# Nanobody design against a polyhydroxyalkanoic acid system protein

The surface covered by the starting nanobody lies on a polyhydroxyalkanoic acid system protein from Pseudomonadota. It is largely helical, with a hydrophobic patch bordered by tyrosines and polar residues.

Target sequence: MSNIHINYPMPCSLEQSKEVIQELLNDLAEKYYIHHHAIGENHYQLKGSGIKGEVKLDHQELIVTAQLNLMMMAFKPIIEKEIHNQLDKSFAHLS

Starting nanobody: QVQLQESGGGLVQAGGSLRLSCAASGNITIEPLAGWYRQAPGKEREFVAAISQDGLTNYADSVKGRFTISRDNAKNTVYLQMNSLKPEDTAVYYCASTDDDYWGQGTQVTVSS

Backbone model:
């Protein structure tokens, strides 16, 4: 039961996907103090104050999920927008 | 361990204005996401406004156009400017950061008709 669930198409090579994922993870850590921990190949656990989630690559689709506490729910639209903006920016540099 | 302290509440007539302040103590800046919630007696705590470190804002529909959230990073402070106040705005207002369980003592806002 995730408050955030983003499926983002990644029609690109695995190496390009790893780069996009790393850029997203770095952006979340720098801007929102949402830290990441690898739990498998292209599979990361996310944790920050009031947020827990995952980022994983599944058959050329990047899946970002997160659960937010009551306080962080107020920031859900801001967080969702930032994730999409970062992915759009990173993917544009590949093409 | 960030402590948040709200101030600026009080009694005001309908149509009036108040400016709430939220200051973080310690040697760190306010969390990148900060916001205001309010709770009226016998009601659930509700979202009022939120602001990111980049200045993106989100407001509850009930306060859009009347309330403005802002931040002053040099003072480590978040503000809520409340204009055109209504009796329905009467509540304890709480500042919040991204830290899960830290709610301040709150500041009472009472709007008389």
């Amino acid at each position: 039961m995730s408050n955030i669930h983003i499926n983002y198409p990644m029609p690109c090579s695995l190496e390009q996907s790893k780069e996009v994922i790393q850029e997203l993870l770095n952006d979340l850590a720098e801007k929102y103090y949402i830290h990441h921990h690898a739990i498998g190949e292209n599979h990361y656990q996310l944790k920050g104050s009031g947020i827990k989630g995952e980022v994983k690559l599944d058959h050329q689709e990047l899946i970002v999920t997160a659960q937010l506490n009551l306080m962080m729910m107020a920031f859900k639209p801001i967080i969702e927008k930032e994730i999409h903006n970062q992915l759009d920016k990173s993917f544009a540099h590949l093409s | 361990q960030v402590q948040l302290q709200e101030s600026g509440g009080g009694l005001v007539q309908a149509g009036g204005s108040l400016r709430l302040s939220c200051a973080a103590s310690g040697n760190i800046t306010i969390e990148p996401l900060a916001g205001w919630y309010r709770q009226a007696p016998g009601k659930e705590r509700e979202f009022v406004a939120a602001i990111s470190q980049d200045g993106l804002t989100n407001y509850a529909d009930s306060v859009k156009g009347r309330f403005t959230i802002s931040r002053d990073n040099a003072k480590n402070t978040v503000y809520l400017q409340m204009n055109s106040l209504k009796p329905e705005d009467t509540a304890v207002y709480y500042c919040a950061s991204t830290d899960d369980d830290y709610w301040g003592q709150g500041t009472q806002v009472t709007v008389s008709s």

Residues are numbered sequentially along each chain, without an antibody numbering scheme. Initially, the nanobody's L33, F47, A50, L56, A96, T98 and W103 covered a patch including target M71, M72, A74, F75 and I78, while its P32 lay against target K31, Y32 and Y33. Its Y37, Q53, N58 and D100 supplied hydrogen bonds.

All structures and binding outcomes were computational estimates, and none was measured. In each round, a script made replacements in the best design so far, and the variant was compared with that design. Only predicted gains were carried forward.

## 1. G35P and D101E

Combining G35P in CDR1 with D101E in CDR3 lowered predicted affinity. G35 had only grazed target F75, and D101 had no consistent partner. The variant could not be placed reliably, and this round alone could not apportion the loss.

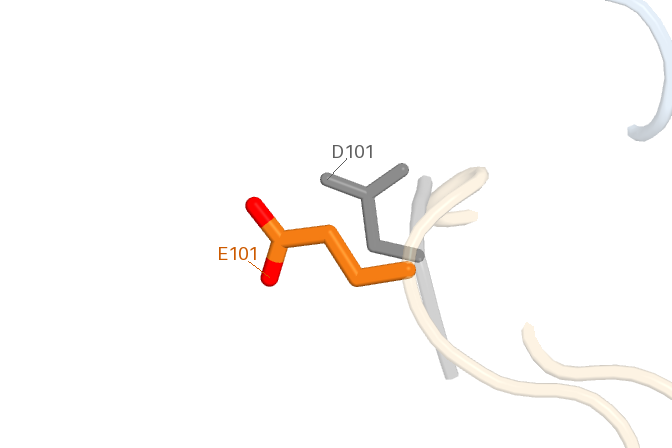
D101E, with no target residue near enough to draw; close-ups show the old side chain in gray, the new in orange and target residues in blue. In every panel, a dashed line is a polar contact in that particular model; some don't hold up in repeat predictions, and the text doesn't count them.

## 2. G35P

G35P alone also scored below the starting design, again without a dependable pose. Since glycine hardly reached target F75, the cause may have been structural: proline restricts the backbone and removes an amide hydrogen. This replacement could have accounted for the previous loss.

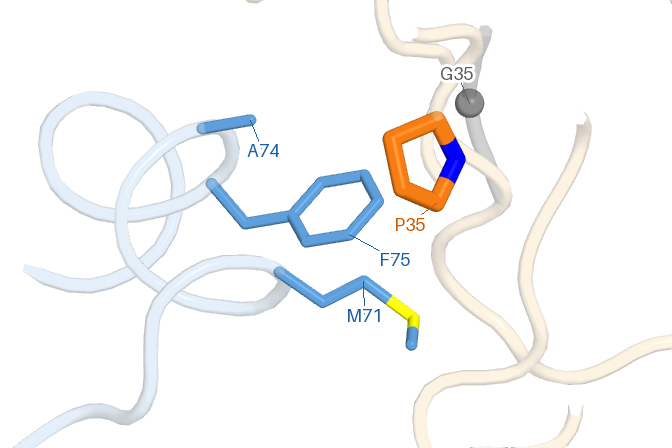
G35P laid onto the earlier design's pose, with target M71, A74 and F75.

## 3. S97K

S97K in CDR3 left predicted affinity essentially unchanged. Lysine, like serine, only brushed target M71, and its charge found no partner. Nanobody N58 gained packing against target P77, without evident benefit, and S97 was retained.

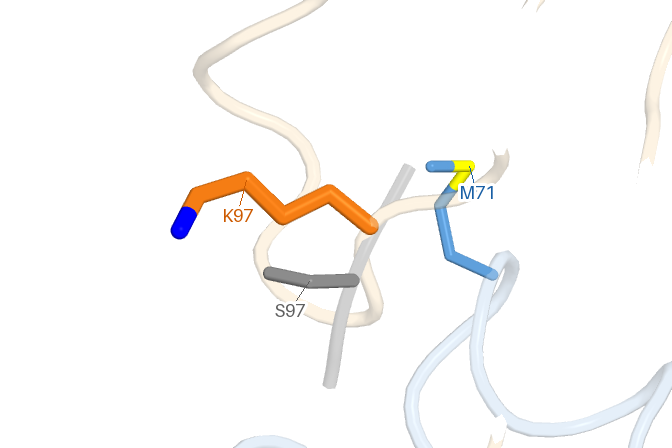
S97K beside target M71.

## 4. Q53Y and L56I

The CDR2 pair Q53Y and L56I scored about level with the starting design and was not adopted. Q53 had hydrogen-bonded to the backbone of target K31, and L56 had rested on target I78. The variant's placement was uncertain, so this was weak evidence that either position tolerated change.

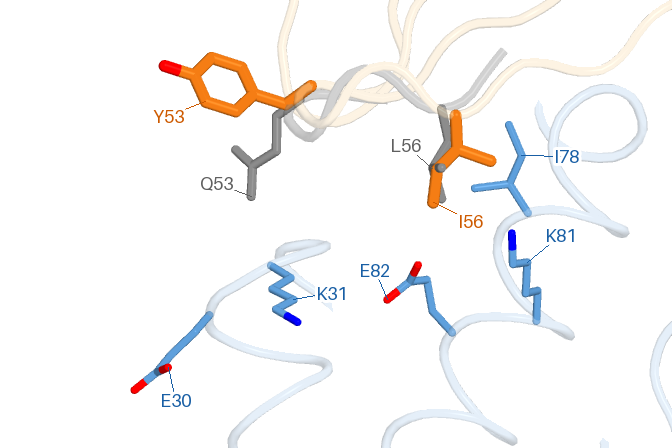
Q53Y and L56I with target E30, K31, I78, K81 and E82.

## 5. E31D and D101E

With E31D in CDR1 and D101E in CDR3, predicted affinity rose, and both were carried forward. D31 packed against target Y33, which E31 had scarcely reached. Unlike D101, E101 engaged the target, hydrogen-bonding to N69 and the G50 backbone and lying against M71. Glutamate's extra methylene plausibly provided the reach.

Nanobody Q53 also gained a bond to the backbone of target E30, and N58 met target P77. Neither replacement was tested alone, so the credit belonged to the pair.

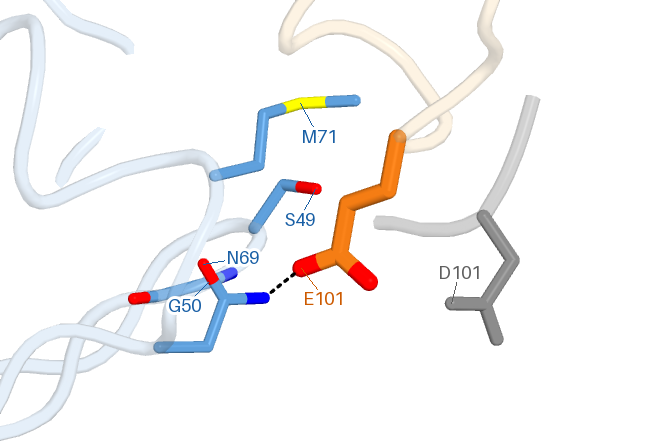
D101E, with the old binder laid onto the new pose, near target S49, G50, N69 and M71.

## 6. I51L and E101K

I51L in CDR2 together with E101K in CDR3 was expected to reduce affinity. I51 had been marginal to target I78, whereas E101 had bonded to target G50 and N69. Lysine's ammonium group cannot accept hydrogen bonds as a carboxylate does, which may have mattered, but no reliable pose emerged and I51L could also have contributed.

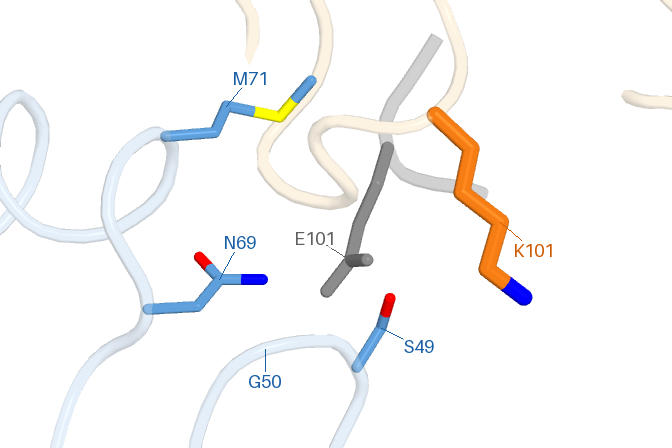
E101K laid onto the earlier design's pose, with target S49, G50, N69 and M71.

## 7. P32A

The CDR1 replacement P32A gave a predicted loss. The proline ring had lain against target Y32 and Y33, and the alanine variant had no well-defined binding position. Alanine probably offered the tyrosines less surface and left the loop more flexible.

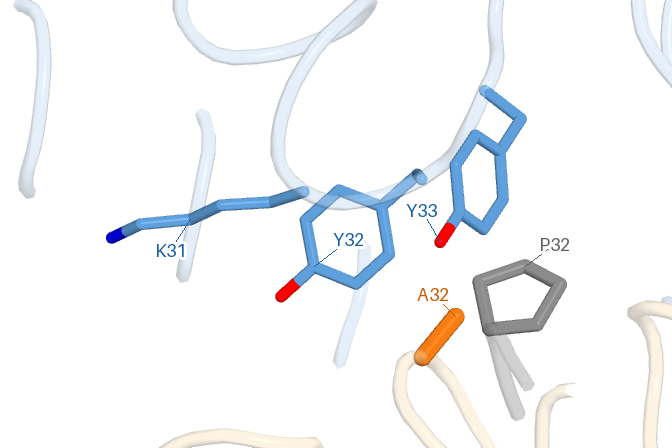
P32A with target K31, Y32 and Y33.

## 8. S52R

Predicted affinity rose sharply with S52R in CDR2, which joined the best design so far. Serine had hardly reached target Y32 and I78. Arginine packed against target K31, Y32 and F75, hydrogen-bonded to Y32 and formed a salt bridge with E82. It appeared to suit this edge of the patch because its long stem could cover hydrophobic surface while its charged tip reached an acid.

The pose shifted as well. Nanobody Y37 gained packing on target L70, L56 met F75, and N58 bonded to the A74 backbone. In exchange, nanobody P32 left target Y33, and L33 left target Y32 and I79.

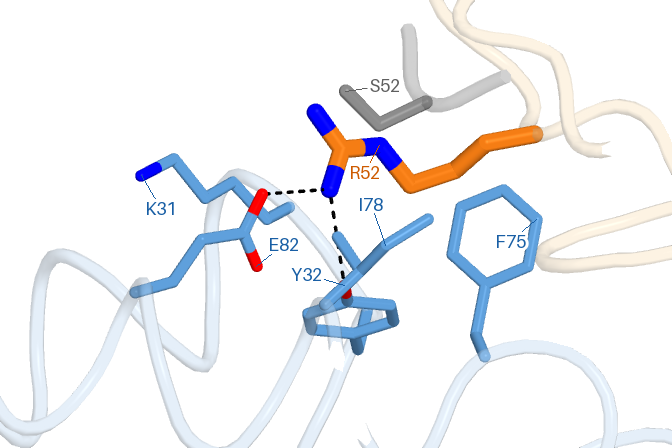
S52R among target K31, Y32, F75, I78 and E82.

## 9. N58D

N58D in CDR2 produced a large predicted loss. Asparagine had hydrogen-bonded to the backbone of target A74 and packed against F75 and I78. Aspartate instead formed a salt bridge with target K81, and the pose moved. Nanobody P32, Y37 and F47 found new packing, but Y37 lost its hold on target L70, and L33 left M72.

Aspartate lacks asparagine's hydrogen-bond donor and is costly to bury. The new salt bridge apparently could not repay what was given up.

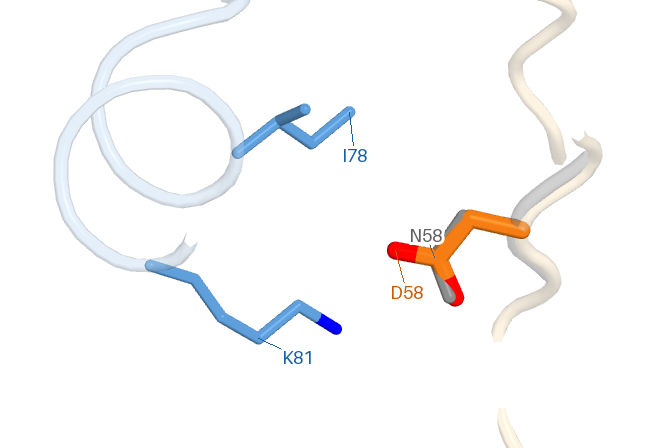
N58D, with the old binder laid onto the new pose, beside target I78 and K81.

## 10. I30A

I30A in CDR1 was expected to enhance affinity and was kept. Isoleucine had made no consistent contact, and alanine only skimmed target Y33. However, nanobody P32 regained its packing on Y33, and the D99 backbone bonded to target S49. The benefit therefore seemed indirect, perhaps because a smaller side chain let the loop settle.

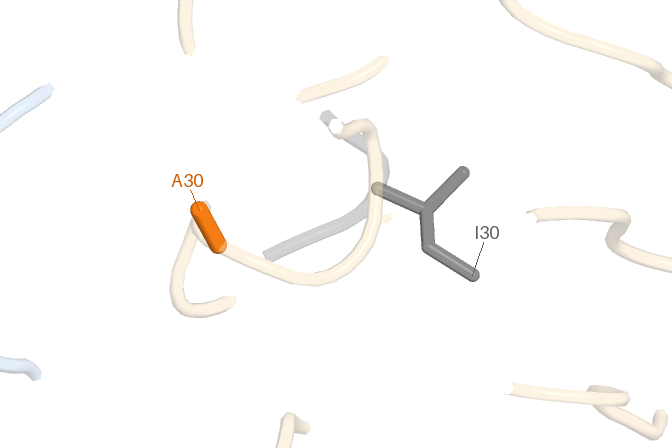
I30A, with the old binder laid onto the new pose and no target residue close enough to appear.

## 11. A96P and T98D

The CDR3 replacements A96P and T98D scored far below the best design so far. A96 had by then only fringed target M71, but T98 had hydrogen-bonded to target S49, packed against S49, M71 and M72, and bonded to N69 through its backbone. The variant could not be positioned with confidence. Proline may have distorted the loop, or aspartate may have placed an unfavorable charge beside the methionines.

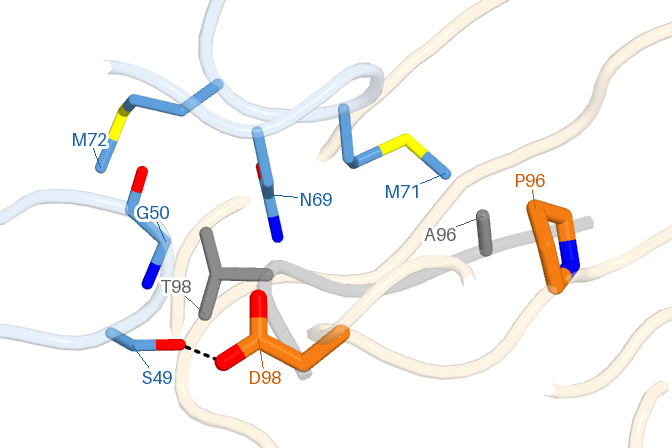
A96P and T98D with target S49, G50, N69, M71 and M72.

## 12. S97L

Predicted affinity fell steeply with S97L in CDR3. Serine had made only glancing contact with target M71, and the variant yielded no trustworthy pose, so the contacts did not explain the loss. Size alone seemed insufficient, since lysine had been neutral in round 3. Leucine's branched, nonpolar shape may have disturbed the loop, or the intervening changes may have made the position less forgiving.

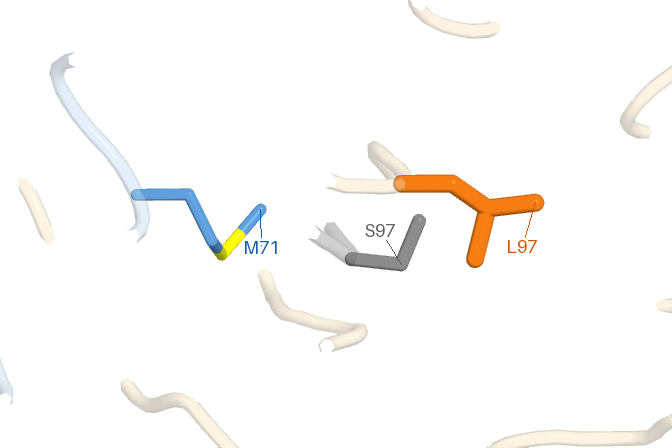
S97L next to target M71.

## 13. R52F

R52F in CDR2 was expected to hurt considerably. Phenylalanine packed against target Y32, Y33, M72 and F75, but gave up arginine's contact with K31, hydrogen bond to Y32 and salt bridge to E82. Nanobody Y37 switched its backbone partner from target L70 to M71, and A50 met M71, while P32 left target Y32 and Q53 lost its bond to E30.

Together with round 8, this suggested that the position needed both reach and a polar, positively charged tip. Hydrophobic bulk did not substitute for them.

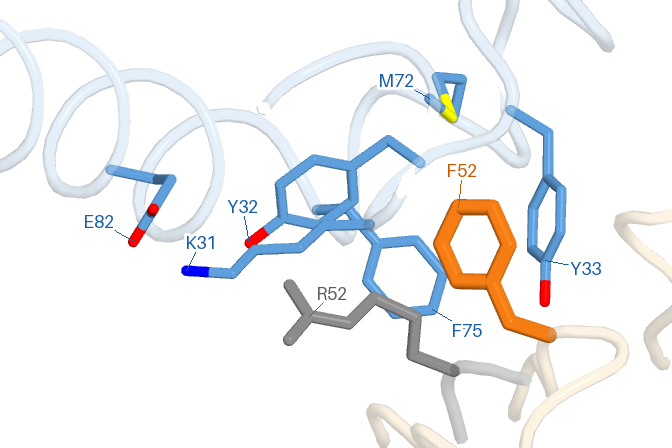
R52F with target K31, Y32, Y33, M72, F75 and E82.

## 14. L33V

Shortening a CDR1 side chain with L33V lowered predicted affinity. Valine kept leucine's contacts with target M71, M72 and F75 and added target Y32, so its partners did not account for the result. It may have filled the same hydrophobic space less snugly.

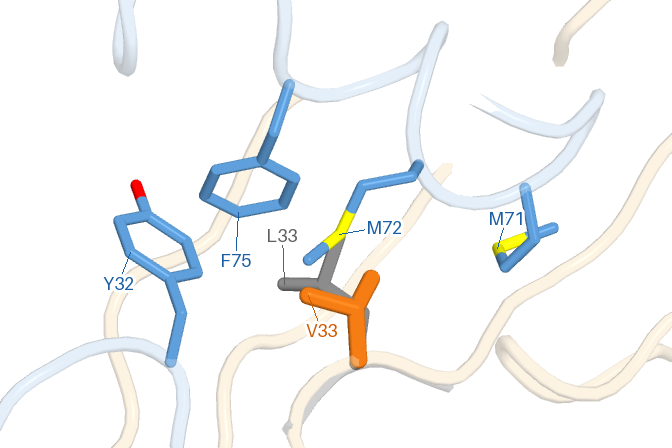
L33V against target Y32, M71, M72 and F75.

## 15. P32A

Repeated in a design now carrying R52 and A30, P32A gave a large predicted loss. Proline had again been resting on target Y32 and Y33, and the alanine variant again lacked a credible pose. The agreement with round 7 supported a role for the ring in packing, loop shape or both.

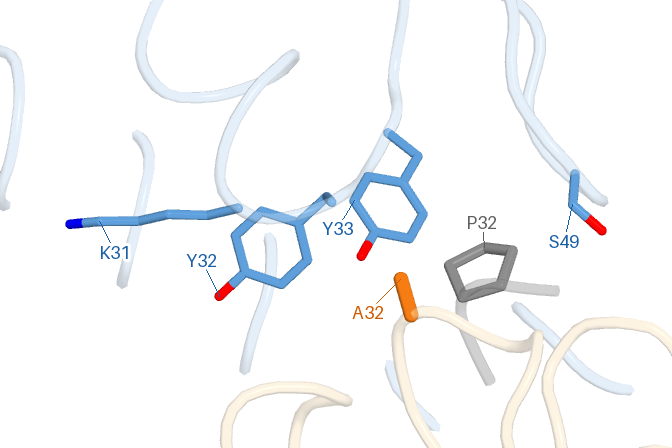
P32A near target K31, Y32, Y33 and S49.

## 16. T98N

T98N in CDR3 was expected to reduce affinity greatly. The variant's binding position remained unresolved, but threonine had plausibly served two purposes, with a hydroxyl for target S49 and a methyl group near M71 and M72. Asparagine, like the aspartate of round 11, lacks that compact combination of polar and nonpolar groups.

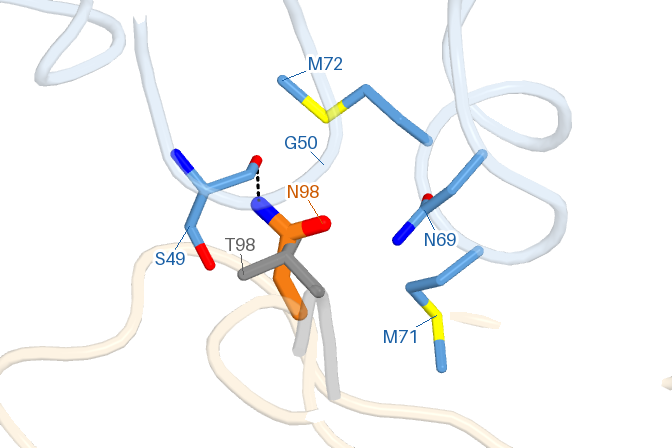
T98N with target S49, G50, N69, M71 and M72.

## 17. L33H

The CDR1 variant L33H scored far below the best design so far and could not be placed convincingly. Leucine had nestled among target M71, M72 and F75, where a flat, polar imidazole would probably fit poorly. Taken with L33V, this pointed to a preference for an aliphatic side chain of leucine's length.

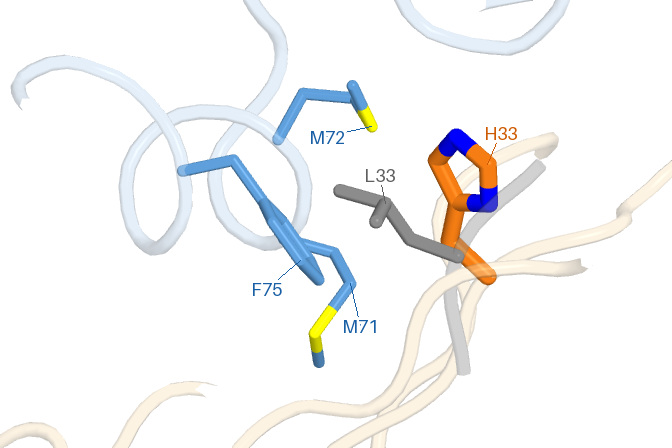
L33H beside target M71, M72 and F75.

## 18. D31E and L56M

D31E in CDR1 with L56M in CDR2 made no appreciable difference to predicted affinity, and neither was kept. D31 had only skirted target Y33 and S49, whereas E31 hydrogen-bonded to S49. Methionine lay against target F75 as leucine had. Both positions may accept conservative changes, although opposing effects could have cancelled.

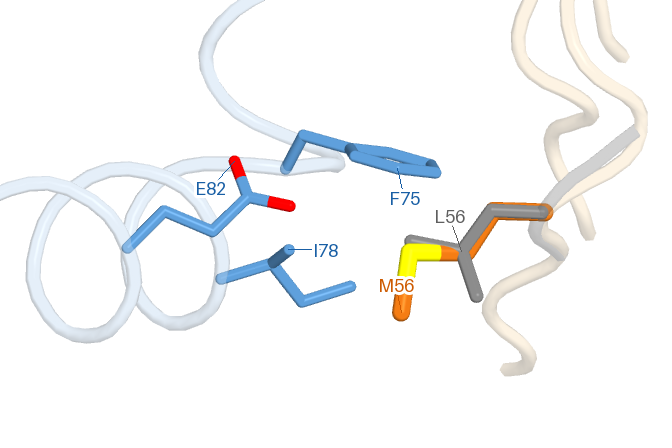
L56M with target F75, I78 and E82.

## What the predictions favor at this surface

The best design overall came from round 10 and carried I30A, E31D, S52R and D101E. It had a confidently modelled interface and far higher predicted affinity than the starting nanobody.

Final nanobody: QVQLQESGGGLVQAGGSLRLSCAASGNITADPLAGWYRQAPGKEREFVAAIRQDGLTNYADSVKGRFTISRDNAKNTVYLQMNSLKPEDTAVYYCASTDDEYWGQGTQVTVSS

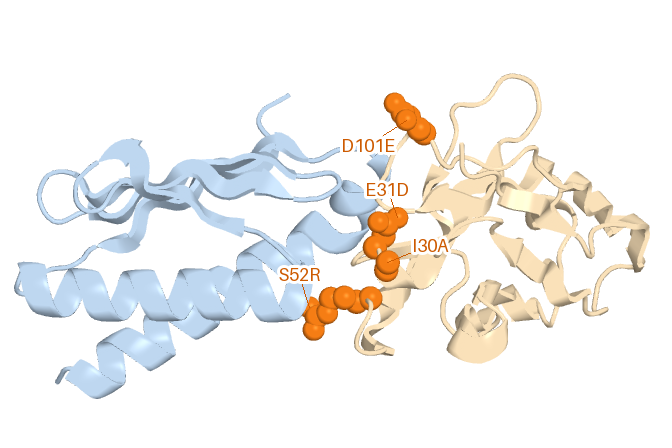
The final complex, with the target in pale blue, the binder in pale orange and side chains that differ from the start as orange spheres.

The predictions favored a hydrophobic center surrounded by specific polar contacts. Nanobody L33 covered target M71, M72 and F75, supported by A50 and L56 on F75 and by framework Y37, F47 and W103 along target L70, M71 and A74. Leucine was preferred at position 33 and proline at 32, against the target's tyrosines.

At the rim, the largest predicted gain came from arginine at nanobody position 52, spanning target Y32, F75 and E82. Position 58 favored a neutral amide for the target A74 backbone, and position 98 favored threonine between target S49 and the methionines. Q53 bonded to target E30, K31 and Y33, and alanine was preferred to isoleucine at nanobody position 30. The case for D31 and E101 was weaker, since they entered together and neither was a principal contact in the final model.

The predictions argued against proline at nanobody position 35, leucine at 97, a smaller or polar residue at 33, and trading the polar contacts of R52 or N58 for aromatic packing or a different salt bridge. They favored side chains that, like R52 and T98, could pack against the hydrophobic patch while also bonding to its polar edge.